Mutating a nanobody against ribosomal protein L7ae

A tyrosine on a strand of the 50S ribosomal protein L7ae, from Nitrososphaerota, marks the site studied here. Around it lie hydrophobic strand residues and helices bearing lysines and glutamates. All structures and outcomes below come from computation, and no affinity has been measured.

Target sequence: MLKIEKALKEAVAGSKFKCGHKQALQSIKGSKLIVISRSADTTTRRELEQQALSAGVPIYQFDGNSTQLGKLCGKPFRVAVVALKTE

Starting nanobody: DVQLQESGGGSVQAGGSLTLSCTASGLGVSDQPFGWYRQAPGKERELIATIDNNRRPVYKDSVQGRFIITRDNTGDNTKSTVTLQMNRLKPEDTAVYYCNTFDYFKIRQTWGQGTRVTVSS

Here is the predicted structure of the unmutated complex.
Amino acid sequence: MLKIEKALKEAVAGSKFKCGHKQALQSIKGSKLIVISRSADTTTRRELEQQALSAGVPIYQFDGNSTQLGKLCGKPFRVAVVALKTE
Amino acid sequence: DVQLQESGGGSVQAGGSLTLSCTASGLGVSDQPFGWYRQAPGKERELIATIDNNRRPVYKDSVQGRFIITRDNTGDNTKSTVTLQMNRLKPEDTAVYYCNTFDYFKIRQTWGQGTRVTVSS
């Protein structure tokens, strides 16, 4: 199991995450990590990179597509972006 | 456990260059994202450059074109060296520079001790 997948599953189990581009952006302050699917489009990635940089939050590129990221988050739909939250 | 050690700080005249180094050790550090933050006196700590697990850099506008972040992972995935090449330094770049990563085991950011950079006019 990739170490990022373990971190995602633990965050999901503790309800310490937000899924989706809009929810991640709204909660980016206070996030510990932003995880972006490789299949996220360039505009979405660029916006998230700039906002994460401004908020002091690191970014991880998930090597799977948004279907795979959605499954790791326990969602029945595609998820392009996940924010791991503090607490 | 992830350990970070910064080096390369010092004093330099405006227009000069410095190279900061961050040696990261710990299981899985080669797959972790890294960033350089800095904190000038009386200011908030700011993230100025980040490099993800695929070596893709992002820079704050104030350092874009002058600073270069790179990373090199050593053989067994337990060590990474993250470098910040700082060129055309200005007095406003004077700060303590911190290396940072996200520790996947503890699900938190981990920080180095900081290295001081002073740029004289």
């Amino acid at each position: 199991m990739l170490k990022i997948e373990k971190a995602l599953k633990e965050a999901v189990a503790g309800s310490k995450f937000k899924c989706g581009h809009k929810q991640a952006l709204q909660s980016i302050k206070g996030s510990k990590l932003i995880v972006i699917s490789r299949s996220a489009d360039t505009t979405t990635r660029r916006e998230l990179e700039q906002q994460a940089l401004s908020a002091g939050v690191p970014i991880y590129q998930f090597d799977g597509n948004s279907t795979q990221l959605g499954k790791l988050c326990g969602k029945p739909f595609r998820v392009a972006v996940v924010a791991l939250k503090t607490e | 456990d992830v350990q970070l050690q910064e080096s390369g700080g010092g004093s330099v005249q405006a227009g000069g260059s410095l190279t900061l180094s961050c040696t990261a050790s710990g299981l899985g550090v080669s797959d972790q994202p890294f960033g350089w933050y800095r904190q000038a006196p009386g200011k908030e700590r700011e993230l100025i450059a980040t490099i993800d697990n695929n070596r893709r850099p992002v820079y704050k506008d104030s350092v874009q074109g002058r600073f270069i972040i790179t990373r090199d992972n050593t053989g067994d995935n337990t060590k990474s060296t993250v470098t910040l090449q700082m060129n055309r330094l200005k007095p406003e770049d004077t700060a303590v520079y911190y290396c940072n990563t996200f520790d996947y085991f503890k699900i938190r950011q981990t920080w180095g001790q900081g290295t001081r950079v002073t740029v004289s006019s």

Numbering is sequential along each chain. Mutations are always in the nanobody, and each variant is built on and compared with the incumbent, the best design so far.

Pro33 in CDR1 rests on target Ile59, while Asn53 in CDR2 hydrogen-bonds to target Tyr60 and the Gln61 backbone. What does Pro33→Arg + Asn53→Lys do?

Prediction: Binding is computed to be far weaker, and no reliable pose emerges. Long, charged side chains may fit poorly against this strand, though neither mutation can be blamed separately.

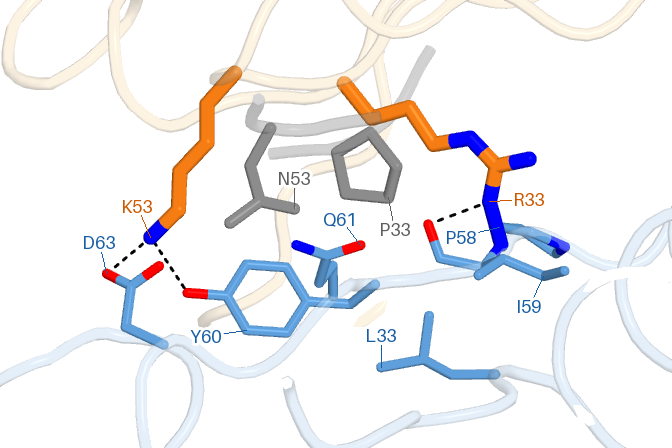
Pro33→Arg + Asn53→Lys near target Ile59, Tyr60 and Gln61, with old side chains gray, new ones orange and target residues blue. In every panel, a dashed line is a polar contact in that particular model; the text counts only contacts that most of the models share.

Asp31 in CDR1, like Asn53, lies against target Tyr60 and hydrogen-bonds to it. How does Asp31→Trp + Asn53→Ile fare?

Prediction: This is a much poorer predicted binder, again without a dependable pose. Added bulk or lost hydrogen bonding could be responsible.

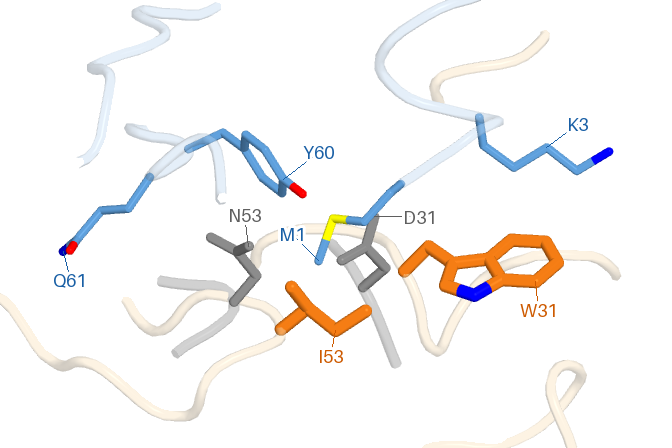
Asp31→Trp + Asn53→Ile near target Lys3, Tyr60 and Gln61.

What if Asp31→Thr alone replaces that aspartate beside target Tyr60?

Prediction: It ranks about level. Thr31 only grazes target Lys3, and Asn53 also lets go of Tyr60, while nanobody Val58 and Ile107 gain packing. The original hydrogen bonds to the tyrosine appear dispensable.

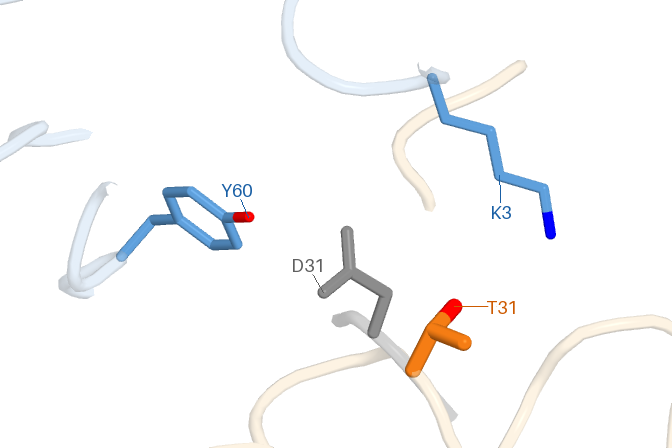
Asp31→Thr with target Lys3 and Tyr60.

Does Asn53→Asp, adding charge where the asparagine meets target Tyr60 and Gln61, make a difference?

Prediction: Predicted affinity hardly moves. Asp53 scarcely reaches Tyr60, but nanobody Asp31 switches to a salt bridge with target Lys3 and Pro33 moves onto Tyr60. The rearrangement may offset the loss.

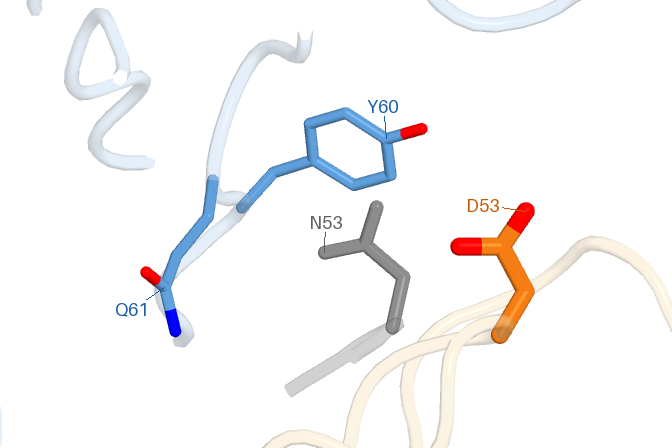
Asn53→Asp with target Tyr60 and Gln61.

Asn54 in CDR2 brushes target Gln61. Ile107 in CDR3 contacts target Glu10, and its backbone hydrogen-bonds to target Lys32. What follows from Asn54→Gly + Ile107→Leu?

Prediction: The variant roughly ties with the incumbent. Gly54 has no lasting contact, while Leu107 lies against target Ala7 and Thr86, its backbone now bonding to Thr86. This looks like an even exchange.

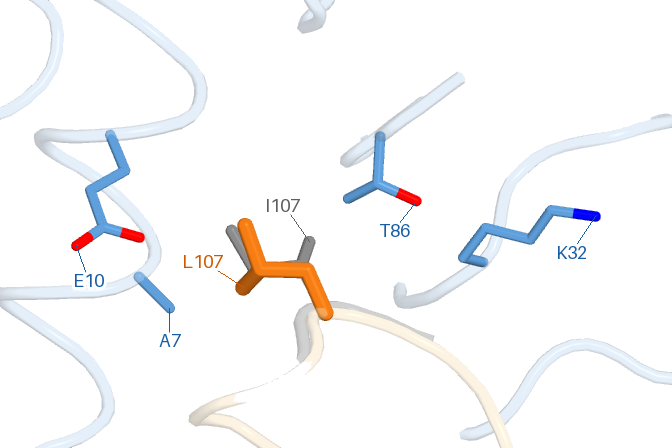
Ile107→Leu with target Ala7, Glu10, Lys32 and Thr86.

What happens when Pro33→Ile replaces the ring resting on target Ile59?

Prediction: Predicted binding is far stronger, and this variant becomes the incumbent. Ile33 packs against target Tyr60 and the pose shifts: nanobody Asp31 leaves Tyr60 for a salt bridge with target Lys3, and nanobody Thr50 takes over Ile59. A branched hydrocarbon suits an aromatic neighbor, and removing proline may also let the loop settle differently.

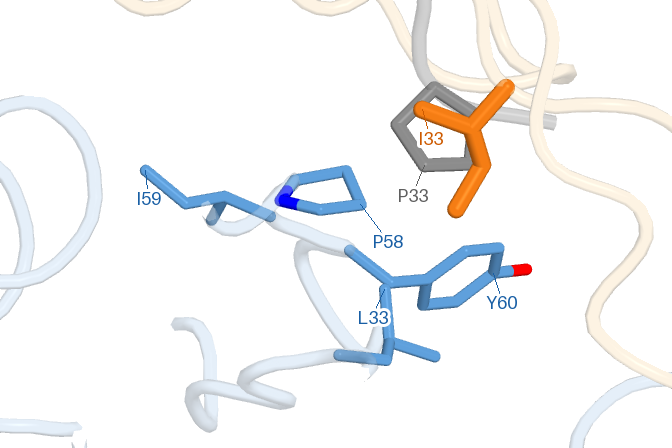
Pro33→Ile with target Leu33, Pro58, Ile59 and Tyr60.

Tyr59 in CDR2 hydrogen-bonds to target Gln50 through its backbone. How does Tyr59→Gln compare?

Prediction: Modelled binding is essentially unchanged. Nanobody Thr50 slips off target Ile59, but the backbone bond survives, presumably because it does not need the ring.

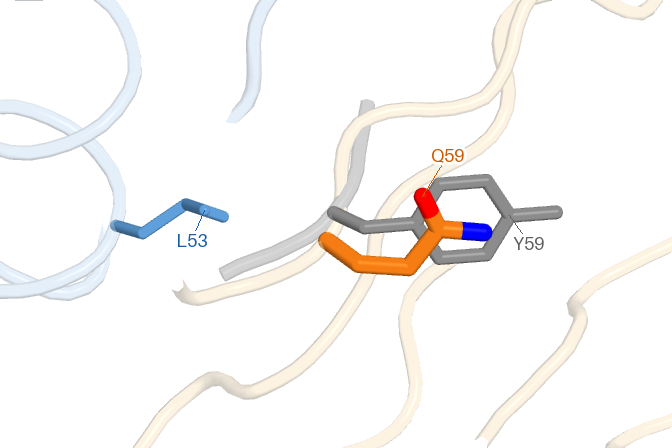
Tyr59→Gln beside target Leu53.

Asp31 now pairs with target Lys3, and Val58 in CDR2 sits against target Glu49 and Ile59. What comes of lengthening both with Asp31→Glu + Val58→Met?

Prediction: Predicted affinity decreases sharply. Glu31 hardly touches Lys3. Met58 keeps the valine's partners and reaches target Gln61, while nanobody Asp52 loses its bond to the Gln61 backbone and Thr50 leaves Ile59. Methionine may crowd the strand, but its effect is not isolated.

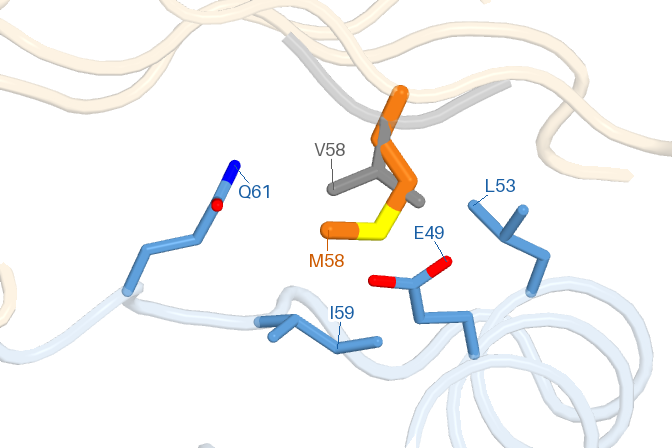
Val58→Met with target Glu49, Leu53, Ile59 and Gln61.

Asp31→Ser removes the charge from the salt bridge with target Lys3. What is the effect?

Prediction: The ranking holds steady. Ser31 hydrogen-bonds to Lys3 instead, and a neutral partner seems sufficient.

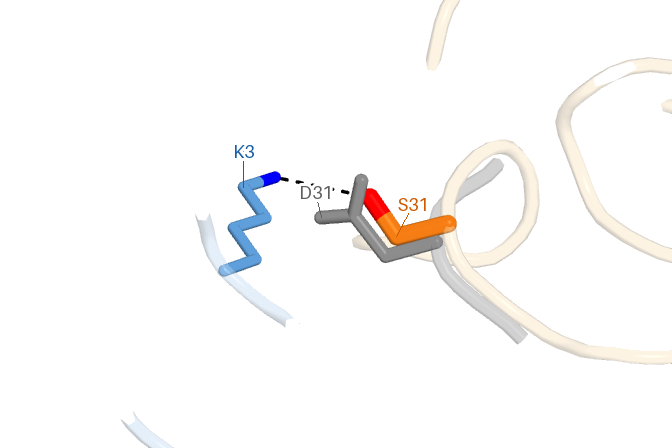
Asp31→Ser with target Lys3.

Where does Tyr59→Leu land, placing an aliphatic side chain where the backbone bonds to target Gln50?

Prediction: It finishes about even. As with glutamine, the bond persists and nanobody Thr50 leaves target Ile59. The side chain here apparently matters little.

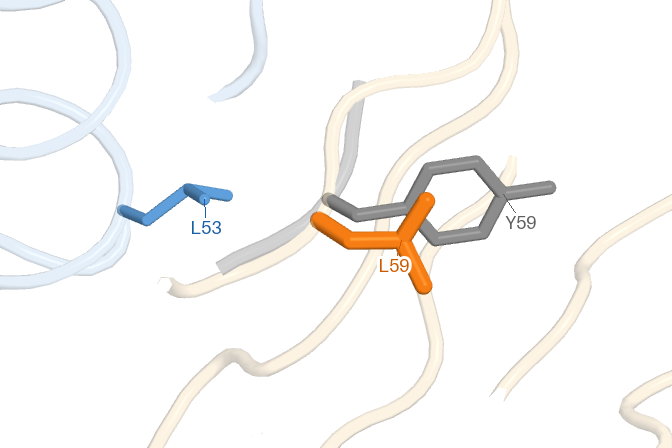
Tyr59→Leu beside target Leu53.

Asp31→Gly + Ile33→Val trims the residues touching target Lys3 and Tyr60, respectively. How does the pair perform?

Prediction: Computed affinity stays much the same. Gly31 makes no consistent contact, and Val33 only skims target Leu33, Pro58, Ile59 and Tyr60. Close packing on Tyr60 therefore seems not to be the whole reason for isoleucine's earlier gain.

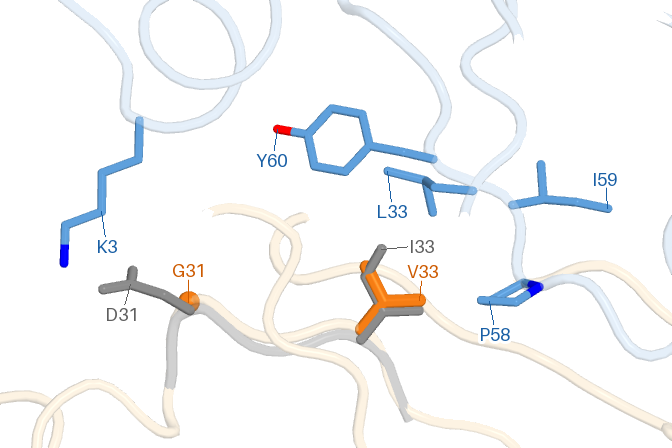
Asp31→Gly + Ile33→Val with target Lys3, Leu33, Pro58, Ile59 and Tyr60.

Phe105 in CDR3 lies on target Lys6 and Ala7, in the N-terminal helix. What does Phe105→Leu bring?

Prediction: The variant comes out ahead in the prediction and is carried forward. Leu105 keeps both partners and adds target Lys3. Leucine may fit between the lysines' hydrocarbon stems better than a flat ring does.

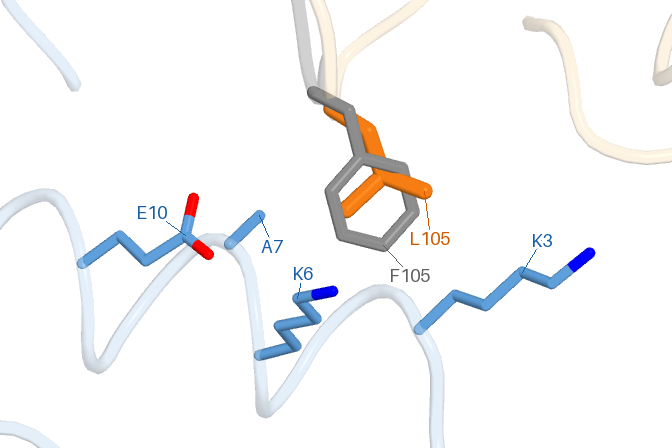
Phe105→Leu with target Lys3, Lys6, Ala7 and Glu10.

Leu105 touches target Lys3, Lys6 and Ala7. How does an acid, Leu105→Asp, do among those lysines?

Prediction: Predicted binding is weaker. Asp105 forms a salt bridge with Lys3 but gives up the packing, and nanobody Asp31 loses its own bridge to that lysine. Nonpolar coverage seems worth more here than a charge pair.

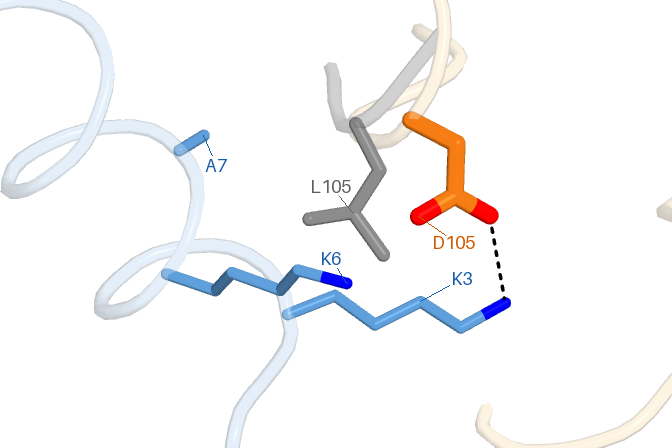
Leu105→Asp with target Lys3, Lys6 and Ala7.

In the incumbent, Asn53 only brushes target Tyr60, while Asn54 hydrogen-bonds to it. What results from Asn53→Phe + Asn54→Leu?

Prediction: It ranks lower. Phe53 settles against target Ile4 and Tyr60, and Leu54 grazes target Asp63. Nanobody Ile33 and Asp52 both lose Tyr60, and Asp52 drops its bond to the target Gln61 backbone. The bulkier pair probably displaces useful neighbors.

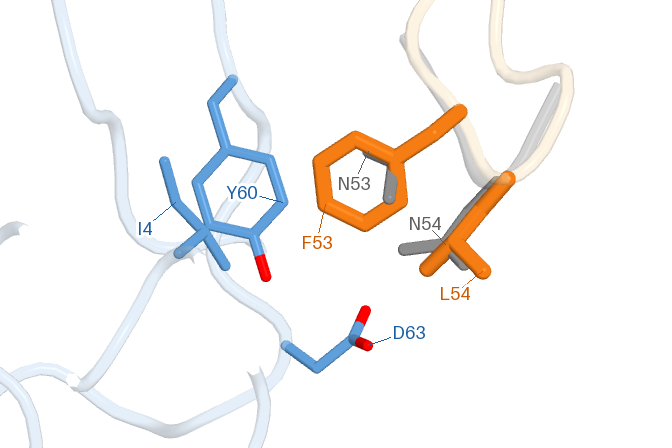
Asn53→Phe + Asn54→Leu with target Ile4, Tyr60 and Asp63.

Gly28 in CDR1 has no regular contact with the target. What does Gly28→Asp change?

Prediction: Predicted affinity is about the same, although Asp28 forms a salt bridge with target Lys3. Such a pair at the rim may barely repay the water it displaces.

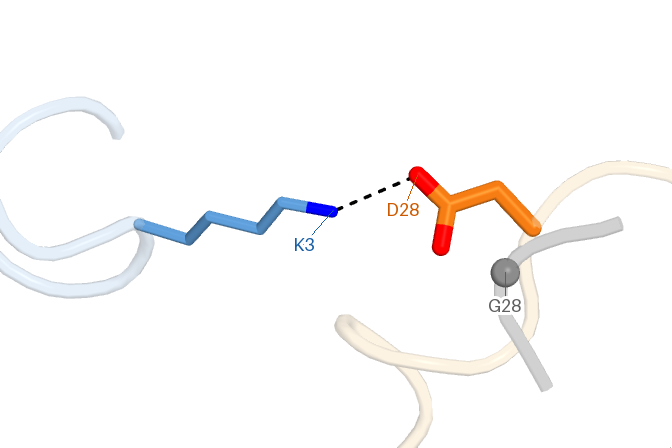
Gly28→Asp with target Lys3.

How does Asn53→Leu fare by itself, where the asparagine just reaches target Tyr60?

Prediction: It ranks alongside the incumbent. The new leucine packs against Tyr60, but nanobody Ile33 and Tyr104 lose that ring, so the contact seems merely to change hands.

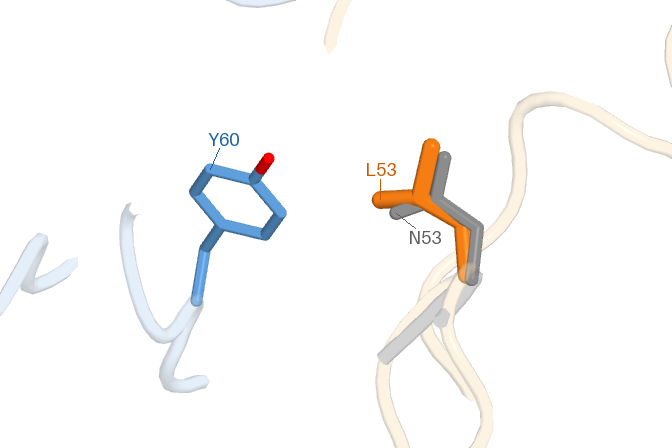
Asn53→Leu with target Tyr60.

Arg56 in CDR2 contacts target Gln61, bonds to its backbone and forms a salt bridge with target Asp63. Gly28 remains free of the target. What about Gly28→Asp + Arg56→Tyr?

Prediction: Predicted affinity increases, and both mutations enter the incumbent. Tyr56 hydrogen-bonds to target Arg45 and Glu49 and packs against Glu49 and Gln61. Asp28 makes no stable contact and changed little alone, so tyrosine is the likely contributor. Its hydroxyl can both donate and accept hydrogen bonds, suiting those oppositely charged partners.

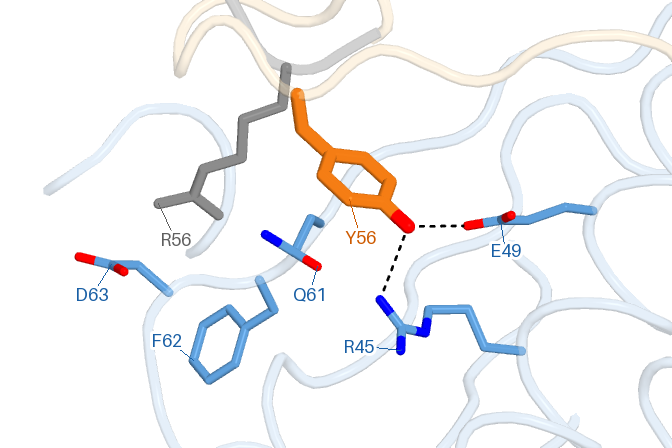
Arg56→Tyr with target Arg45, Glu49, Gln61 and Asp63.

Asp31 now lies against target Lys3 without a salt bridge, and Phe102 in CDR3 covers target Lys32 and Pro58. What does Asp31→Trp + Phe102→Glu yield?

Prediction: This is a poorer predicted binder. Trp31 contacts target Lys3 and Lys6, while nanobody Leu105 loses Lys3. Glu102 keeps Pro58 but forms no bridge with Lys32. Crowding by tryptophan, loss of the phenyl ring, or both could explain it.

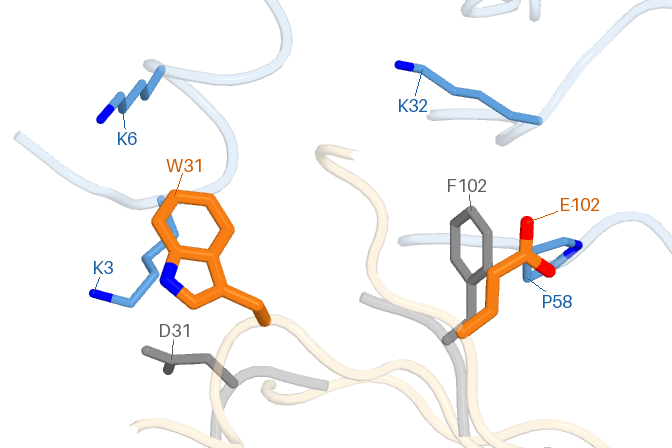
Asp31→Trp + Phe102→Glu with target Lys3, Lys6, Lys32 and Pro58.

Ile33 now touches target Pro58 and Tyr60. Does moving its branch point with Ile33→Leu matter?

Prediction: Modelled binding shows no real change. The leucine keeps Pro58 and loses Tyr60, suggesting that the exact aliphatic shape is not critical.

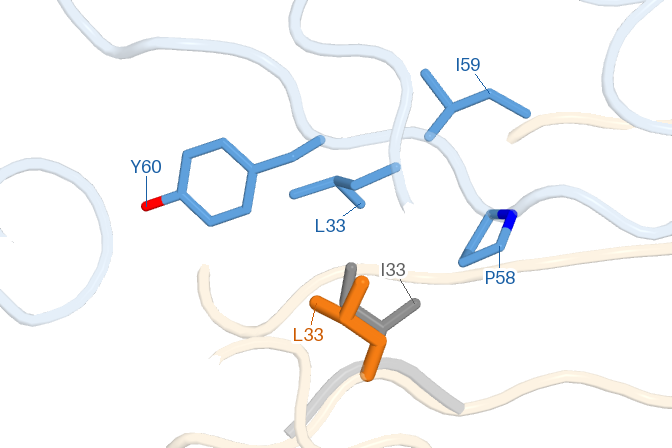
Ile33→Leu with target Leu33, Pro58, Ile59 and Tyr60.

The best design overall carries Gly28→Asp + Pro33→Ile + Arg56→Tyr + Phe105→Leu. It ranks far above the starting nanobody, and its interface is predicted with confidence.

Final nanobody: DVQLQESGGGSVQAGGSLTLSCTASGLDVSDQIFGWYRQAPGKERELIATIDNNRYPVYKDSVQGRFIITRDNTGDNTKSTVTLQMNRLKPEDTAVYYCNTFDYLKIRQTWGQGTRVTVSS

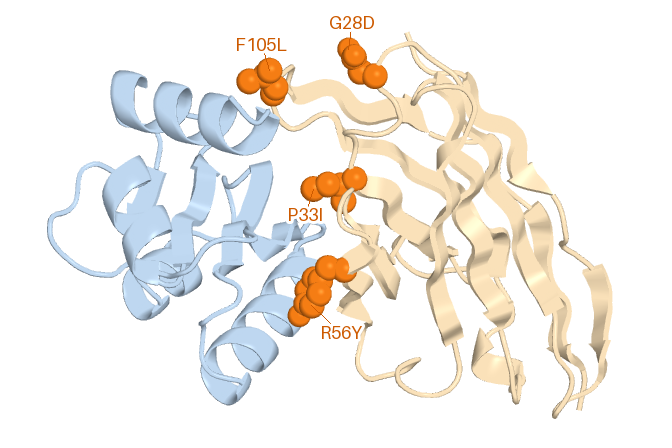
The final complex, with the target pale blue, the nanobody pale orange and side chains that differ from the start as orange spheres.

Against this target, the predictions favor an aliphatic residue at nanobody position 33, beside target Pro58 and Tyr60, leucine at 105 against target Lys3, Lys6 and Ala7, and tyrosine at 56 between target Arg45 and Glu49. Nanobody Tyr104 spans the target's first helix and Tyr60, though it was never varied. Nanobody Phe102, Val58 and Asp52 also hold the interface, and variants that replace or dislodge them rank lower, always with more than one mutation involved.

Position 31 accepts small residues, and position 59 appears to work through its backbone. Extra salt bridges to target Lys3 bring no predicted gain. The predictions argue against an acid at 105, and against paired bulky or positively charged substitutions around target Tyr60, where a new contact can come at the expense of an existing one.